# A minibinder at the surface of an HMA domain-containing protein

The starting design is a helical, 64-residue minibinder set against an HMA domain-containing protein from Verrucomicrobiota.

Target sequence: MNSPVLSRRFASVLCAFFLTLPLLHAEEQTGTYRLIGLSSPEREADLREVLKAVPDVALVSLDAAKAEVTLRYELEKLFPTAKPKQPPAPEKITERVSSLIGQASKNTFTVTAPSTVPADKLTKVEIPIGVLDCKACRYAAYQAVAKVDGVERATVSVTPSAVIAWIDATRTKREALEEALKKARVELLNK

Starting binder: DRLRDEVYRLLLRYGPEYRDEIDDFIDYFERRYGRRILERFRFILENNRDGRFFYLALRDWRNR

Structure prediction before any mutation:
């Protein structure tokens, strides 16, 4: 009876045992998403509270400067009626995560695919506006600008009272943002 | 005051648990910014997707 062969057989069994532990987490993964709704720094705390109410999605990190969030989840829990070993398309995952966050936040937070535009290629635009110490007014102004194609990030400043946006200048410009604000009946300050 | 009553009803729709805060909320913003703010509140509140942020505003108002 060959002792080296027996030792290799026991080692193979142990290796197979350790390989099964990673498979218990095979469907757990992370995704990085563009965060919609991060209109000012206090919204970071709001996001953390929202995610406590979404047990199927865990916050890994928030990059507030880029308005990006990294989340951890299990596909089986996101898609409980789907077959767990047939992973959904990335777009379906984004839609599902956005829906869960939206439901928990009354759609004050959603996510989309990450931006492909480098931060150093964005142009900063600042548009003075009136009336900012109402949270709903701040977010309505933010939302009007954030929906414009070519706006990669936006925030509302109180001092000075303004909408600040980082735009892809090949896709949009200040005038488009001003028109979106006017359409939303945001007061533009006359300067 | 029809504009104020309409704003009150719309705020109550989005934040019924903050009923006791609504009158003080309206009075504060109208005193500070005049009637124009109530016209803007009504416009935002009539857009169901944007009006929901008044729930958060009323919550924060209670907690200030």
């Amino acid at each position: 009876m060959n002792s080296p062969v027996l030792s290799r057989r026991f080692a193979s069994v142990l290796c197979a045992f350790f390989l099964t532990l990673p498979l218990l987490h095979a469907e757990e993964q992370t995704g990085t998403y563009r965060l919609i709704g991060l209109s000012s720094p206090e919204r970071e705390a709001d996001l953390r509270e929202v995610l406590k109410a979404v047990p199927d999605v865990a916050l890994v990190s928030l990059d507030a400067a880029k308005a990006e969030v990294t989340l951890r989840y299990e596909l089986e829990k996101l898609f409980p009626t789907a077959k767990p070993k047939q992973p959904p398309a990335p777009e379906k995952i984004t839609e599902r995560v956005s829906s869960l966050i939206g439901q928990a936040s009354k759609n004050t937070f959603t996510v989309t695919a990450p931006s492909t535009v480098p931060a150093d290629k964005l142009t900063k635009v600042e548009i003075p506006i009136g009336v900012l110490d109402c949270k709903a007014c701040r977010y309505a102004a933010y939302q009007a600008v954030a929906k414009v194609d070519g706006v990669e990030r936006a925030t509302v400043s109180v001092t000075p009272s303004a909408v600040i946006a980082w735009i892809d200048a090949t896709r949009t410009k200040r005038e488009a943002l001003e028109e979106a604000l006017k359409k939303a009946r945001v007061e533009l300050l006359n300067k | 005051d029809r504009l104020r009553d309409e704003v009150y009803r719309l705020l109550l729709r989005y934040g019924p648990e903050y009923r006791d805060e609504i009158d003080d909320f309206i009075d504060y913003f109208e005193r500070r910014y005049g009637r124009r703010i109530l016209e803007r509140f009504r416009f935002i509140l009539e857009n169901n997707r944007d009006g929901r942020f008044f729930y958060l505003a009323l919550r924060d108002w209670r907690n200030r």

All structures and effects described here come from computation, not experiment.

Phe29, Arg32 and Tyr33 on binder helix 2 meet the target loop carrying Asp133 and Cys134. Helix 3 lays Phe41, Phe43 and Ile44 across a patch including target Cys137, Ala140 and Ala184. Helix 4 rests on target Lys106, Ala136 and Tyr139, and its Arg59 and Asp60 form salt bridges with target Asp46 and Lys135, respectively.

Each design is made from, and compared with, the best so far, called the working design.

## Around the contact helices

Does Arg52→Gln + Asp60→Phe improve recognition of the target? No, predicted recognition is far worse. On helix 4, Arg52 originally hydrogen-bonds to the backbone of target Lys106 and Asn107, while Asp60 pairs with target Lys135. Losing both charged anchors may be responsible, but the variant cannot be placed reliably, and neither change is tested alone.

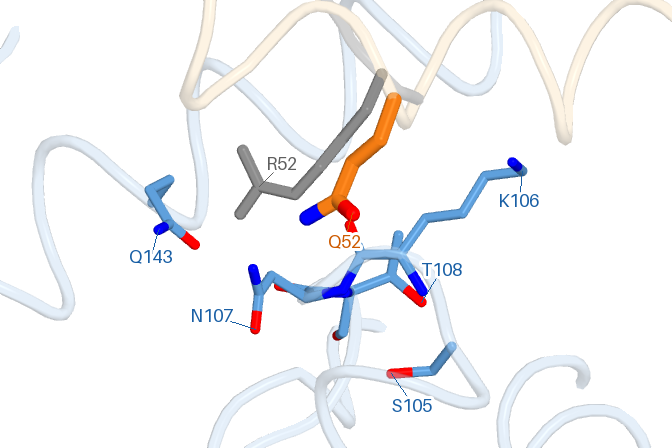
Arg52→Gln laid onto the earlier pose near target Lys106 and Asn107, with the old side chain gray, the new orange and target residues blue. Only one of the repeated predictions is pictured each time, with dashes for its possible hydrogen bonds; some don't hold up in repeat predictions, and the text doesn't count them.

Does Phe53→Tyr leave binding unchanged? Yes, predicted binding is about the same. This helix 4 ring keeps target Thr108 and Tyr139, leaves Ala136 and gains a hydrogen bond to Gln143. Binder Arg52 loses its bond to target Lys106, perhaps offsetting the gain. The change is not kept.

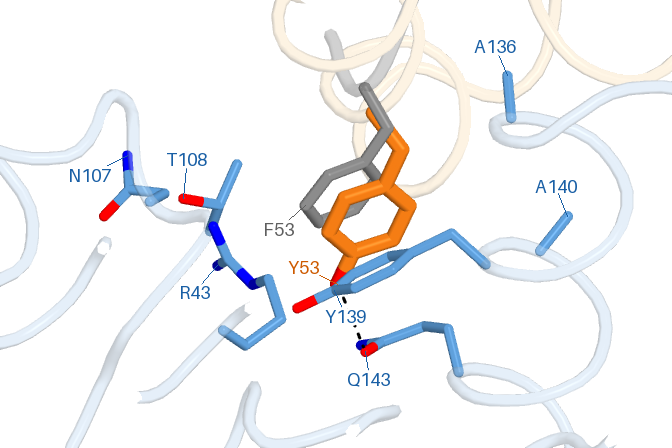
Phe53→Tyr among target Thr108, Ala136, Tyr139 and Gln143.

Does Phe29→Met weaken or strengthen binding? It is predicted to weaken it. The helix 2 ring covers target Asp133 and Cys134, whereas methionine reaches only Cys134. Binder Arg32 and Phe54 also lose contacts with that loop, suggesting that a flexible chain supports it less well.

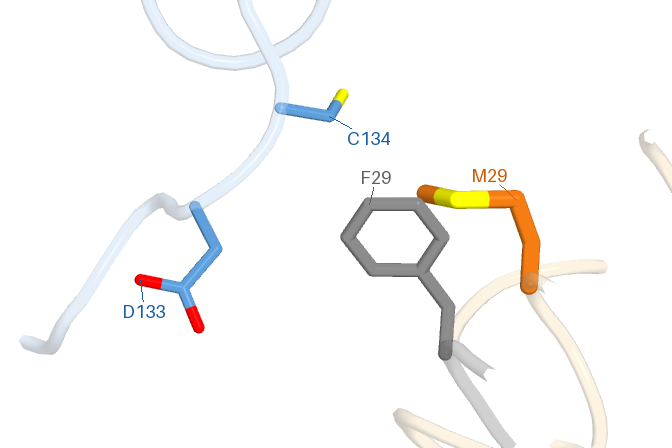
Phe29→Met beside target Asp133 and Cys134.

Would Tyr33→Pro + Phe54→Met likely compromise the binder's hold? Yes, severely, in the prediction. Tyr33 offers a hydrogen bond to target Asp133, and Phe54 lies against target Cys134 and Ala136; their replacements yield no trustworthy arrangement. Proline may disrupt helix 2, though its effect cannot be separated from methionine's.

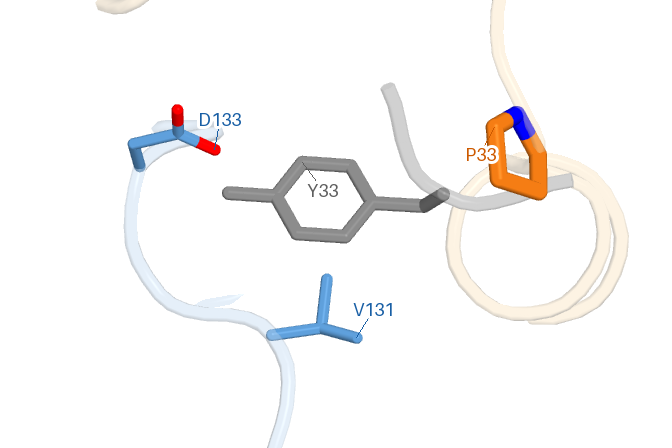
Tyr33→Pro laid onto the earlier pose near target Val131 and Asp133.

What does Glu17→Arg do to complex formation? Formation is predicted to be disfavoured. Neither side chain at this binder loop position touches the target consistently. Binder Phe54 loses contact with target Cys134, but the contacts offer no direct explanation.

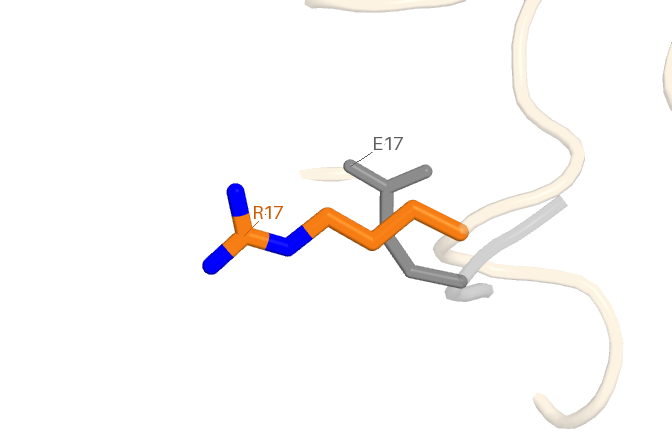
Glu17→Arg, with no target residue close enough to draw.

Is Phe43→Tyr + Phe53→Leu something I'd regret ordering? Probably; predicted binding gets worse. On helix 3, Tyr43 retains target Ala184 and Arg185 and adds a hydrogen bond to the Lys183 backbone. Leu53 touches the same residues as phenylalanine. With nothing obviously lost, the contacts do not explain the decline.

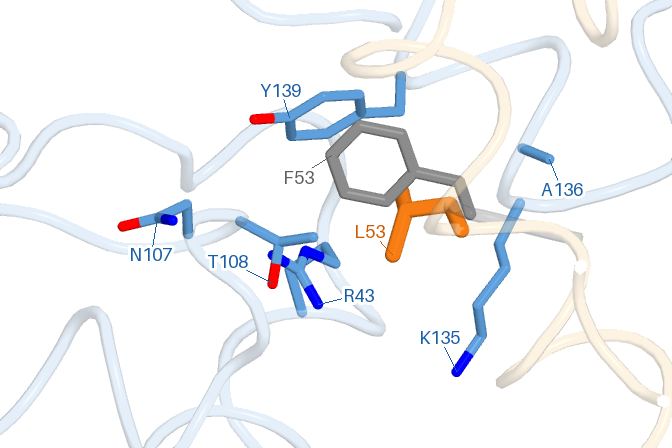
Phe53→Leu near target Thr108, Ala136 and Tyr139.

Does Phe29→Ala confer improved recognition? No, computed recognition worsens. Alanine loses the ring's contacts with target Asp133 and Cys134, and binder Tyr33, Phe41 and Arg52 also lose interactions. Together with the methionine result, this suggests that the loop suits a broad aromatic partner.

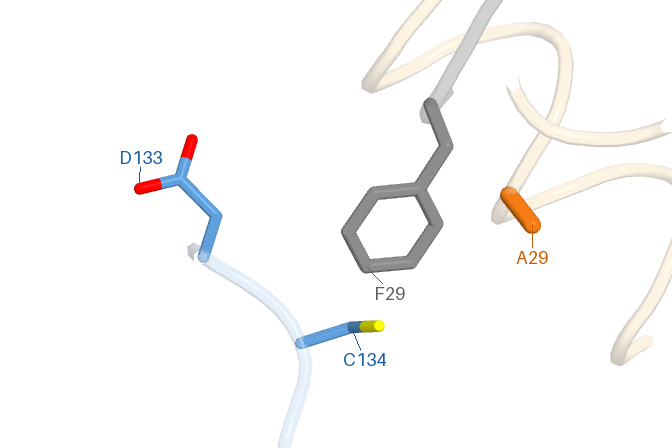
Phe29→Ala beside target Asp133 and Cys134.

## Helix 4 and the edges of the interface

Does Gly51→Asp leave binding unchanged? No, predicted binding goes up. Neither residue contacts the target steadily, but the binder shifts: its Asp50 hydrogen-bonds to target Gln143, Arg52 meets target Tyr139, and Tyr33 meets target Cys134. Helix 2 meanwhile gives up polar contacts with target Asp133, and Phe29 leaves target Cys134. Replacing flexible glycine may steady helix 4. Asp51 joins the working design.

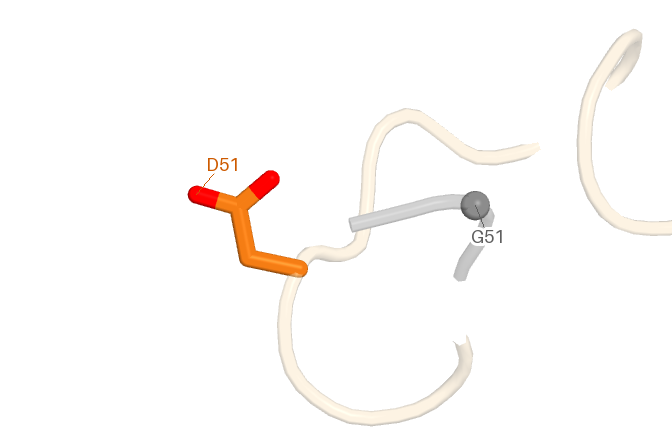
Gly51→Asp, with the old binder laid onto the new pose and no target residue close enough to draw.

Does Trp61→Tyr weaken or strengthen binding? It strengthens modelled binding. Neither ring has a lasting target contact, so the effect is probably indirect. Binder Phe29 regains target Cys134 and Phe41 meets target Ala136, while the contacts just gained by Asp50 and Arg52 disappear. Tyr61 is carried forward.

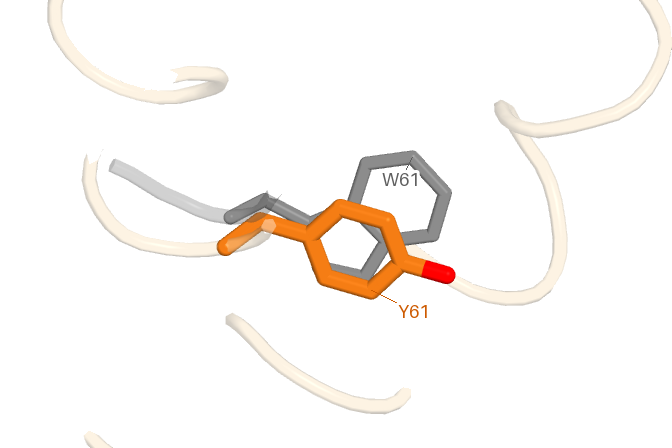
Trp61→Tyr, with no target residue near enough to show.

Would Arg59→Asp likely compromise the hold? Unlikely; it is expected to stay about the same. Arginine pairs with target Asp46 and Glu49 but sits near positive Lys135. Aspartate reverses the bargain, pairing with Lys135 while approaching negative Asp46. Either charge apparently meets both attraction and repulsion. Arg59 stays.

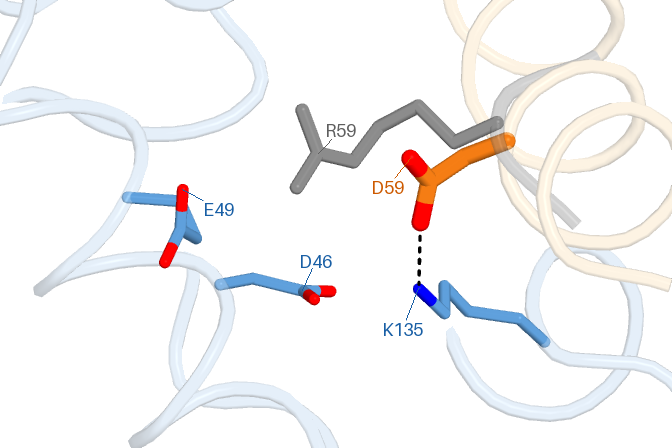
Arg59→Asp among target Asp46, Glu49 and Lys135.

How does Phe43→Gln affect complex formation? It is predicted to disfavour it. Phenylalanine rests against target Ala184 and Arg185, whereas glutamine only grazes Arg185. Binder Arg40 also loses target Leu132 and Cys137. A flexible polar chain seems a poor substitute for the ring's flat, nonpolar face.

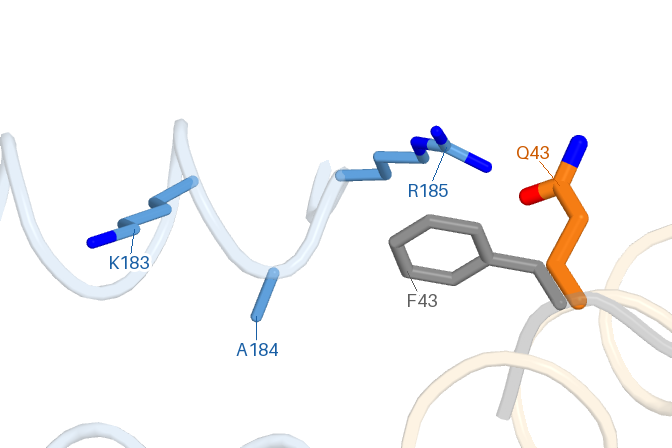
Phe43→Gln near target Lys183, Ala184 and Arg185.

Would I regret ordering Asn63→Arg? Not really; predicted binding is essentially unchanged. Asparagine makes no steady contact, while arginine reaches from helix 4 to form salt bridges with target Asp46 and Glu49. Repulsion from target Lys135 may cancel the benefit. Asn63 stays.

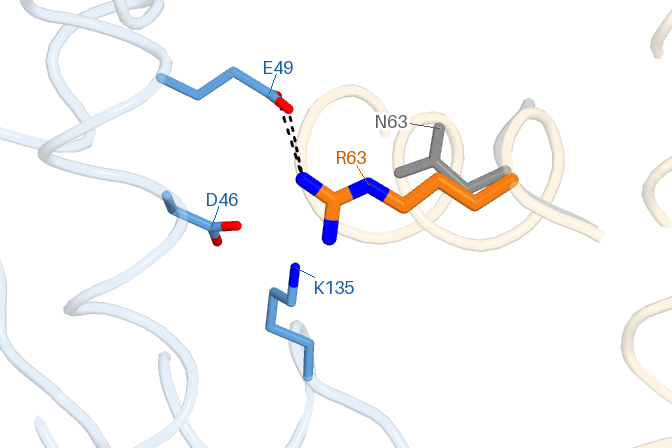
Asn63→Arg near target Asp46, Glu49 and Lys135.

## Around target Cys134 and Ala136

Does Ile37→Thr + Phe53→Tyr improve recognition? Yes, predicted recognition improves. Position 37, on helix 3, still touches target Cys134, and either ring at 53 lies on target Ala136, Tyr139 and Ala140. Both changes add a hydroxyl, but the unchanged contacts leave the gain unexplained. Phe53→Tyr alone is neutral in the starting design, a different background, so neither change can take the credit. Both enter the working design.

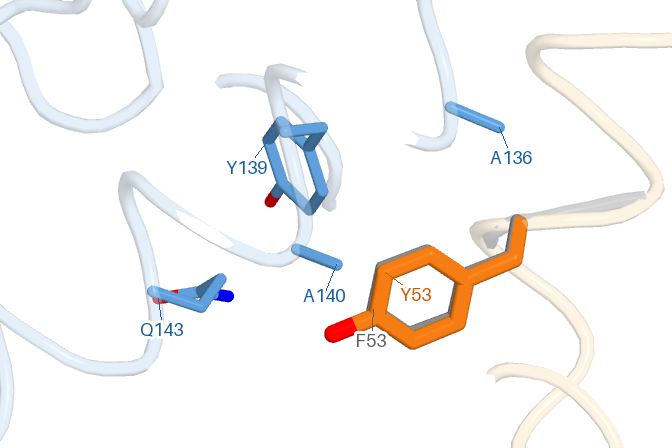
Phe53→Tyr beside target Ala136, Tyr139, Ala140 and Gln143.

Does Tyr33→Lys + Ala57→Ile leave binding unchanged? Yes, computed binding is about level. Lys33 hydrogen-bonds to the backbone of target Asp133 but lacks tyrosine's contact with Cys134. On helix 4, Ile57 presses against target Ala136, which alanine only brushes. Neighbouring contacts reshuffle, with gains and losses apparently balancing. Neither change is kept.

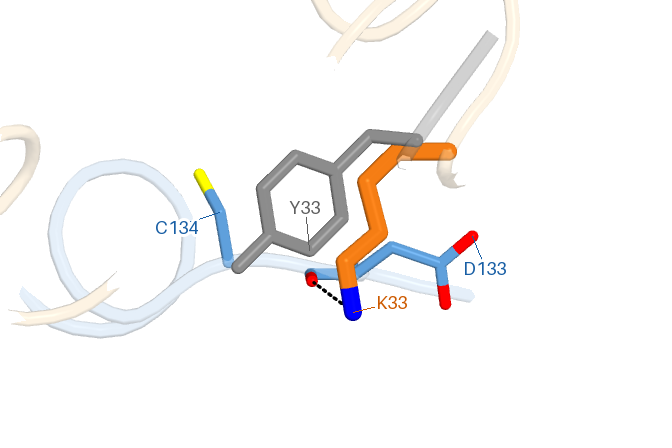
Tyr33→Lys beside target Asp133 and Cys134.

Does Phe41→Lys weaken or strengthen binding? It greatly weakens predicted binding. The helix 3 ring sits against target Ala136, which lysine scarcely reaches. The likely cost is lost packing combined with a charge in nonpolar surroundings.

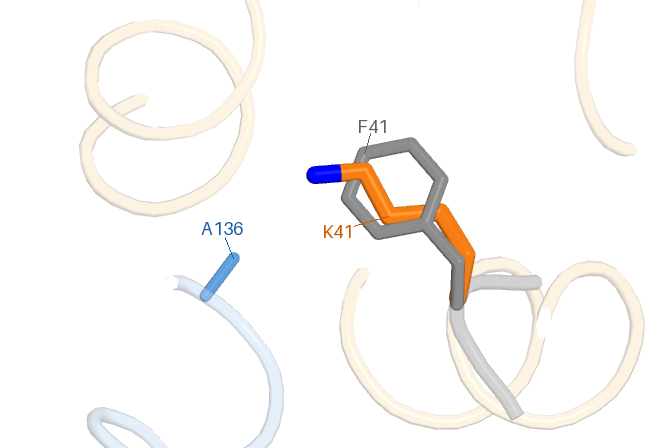
Phe41→Lys beside target Ala136.

Would Tyr53→Leu likely compromise the hold? Unlikely; the modelled hold stays about the same. Leucine keeps target Ala136 and Ala140 but loses Tyr139. New contacts from binder Ile44, Asp50 and Arg52 may compensate, so a ring seems dispensable in this background. Tyr53 stays.

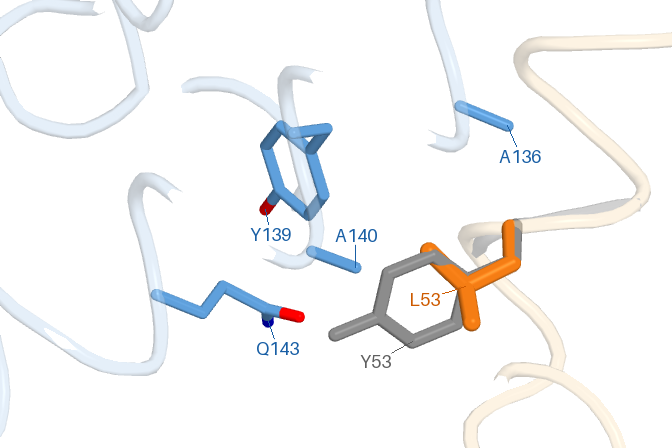
Tyr53→Leu near target Ala136, Tyr139 and Ala140.

What does Phe41→Tyr + Leu56→Phe do to complex formation? Formation is predicted to be disfavoured. Tyr41 still meets target Ala136. On helix 4, Phe56 keeps target Thr108 and Tyr139 but trades Ala136 for Arg43 and Lys135. A poorly accommodated hydroxyl at 41 or extra bulk at 56 could be responsible.

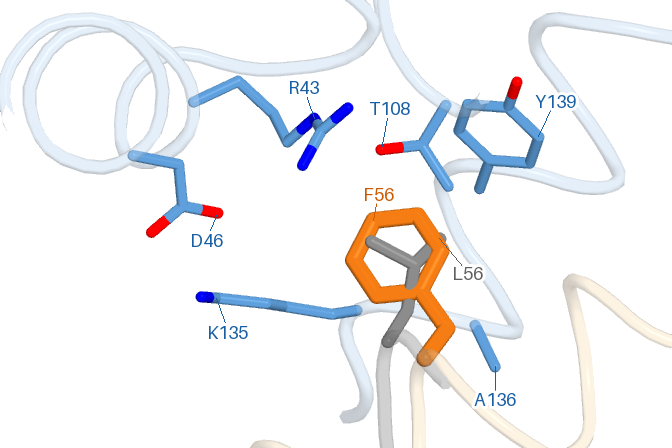
Leu56→Phe among target Arg43, Thr108, Lys135, Ala136 and Tyr139.

## The whole interface

The best design carries Ile37→Thr + Gly51→Asp + Phe53→Tyr + Trp61→Tyr. It is predicted to bind far better than the start, with a confidently modelled interface in which binder Asp51 now forms a salt bridge with target Lys106.

Final binder: DRLRDEVYRLLLRYGPEYRDEIDDFIDYFERRYGRRTLERFRFILENNRDDRYFYLALRDYRNR

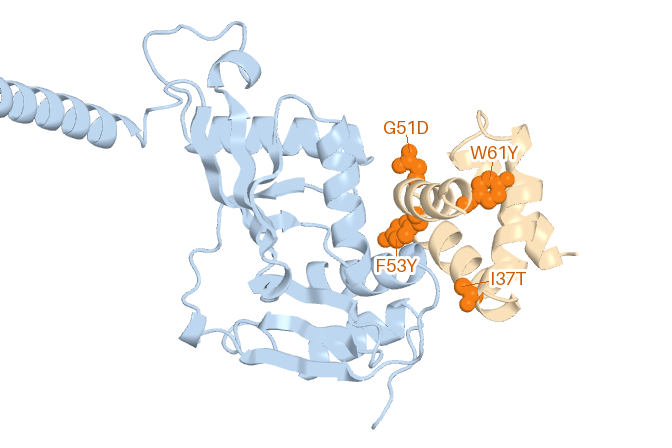
The final complex, with the target pale blue, the binder pale orange and side chains that differ from the start as orange spheres.

The predictions favour a largely nonpolar centre: phenylalanine at binder position 29 against target Cys134, at 41 against Ala136, and at 43 against Ala184 and Arg185. Binder Ile44, Leu56 and position 53 cover the target helix from Ala136 to Ala140, with tyrosine and leucine about equal at 53 in the final background. Around this centre, they favour keeping binder Arg52 and Asp60, although these are only tested together, and adopting Asp51, Tyr61 and the Thr37 and Tyr53 pair.

Rearranging or adding salt bridges near target Asp46, Glu49 and Lys135 brings no predicted gain. The predictions argue against removing the rings at binder positions 29 and 43, reversing the charge at 17, combining Tyr41 with Phe56 or Tyr43 with Leu53, and especially placing lysine at 41 or pairing Pro33 with Met54.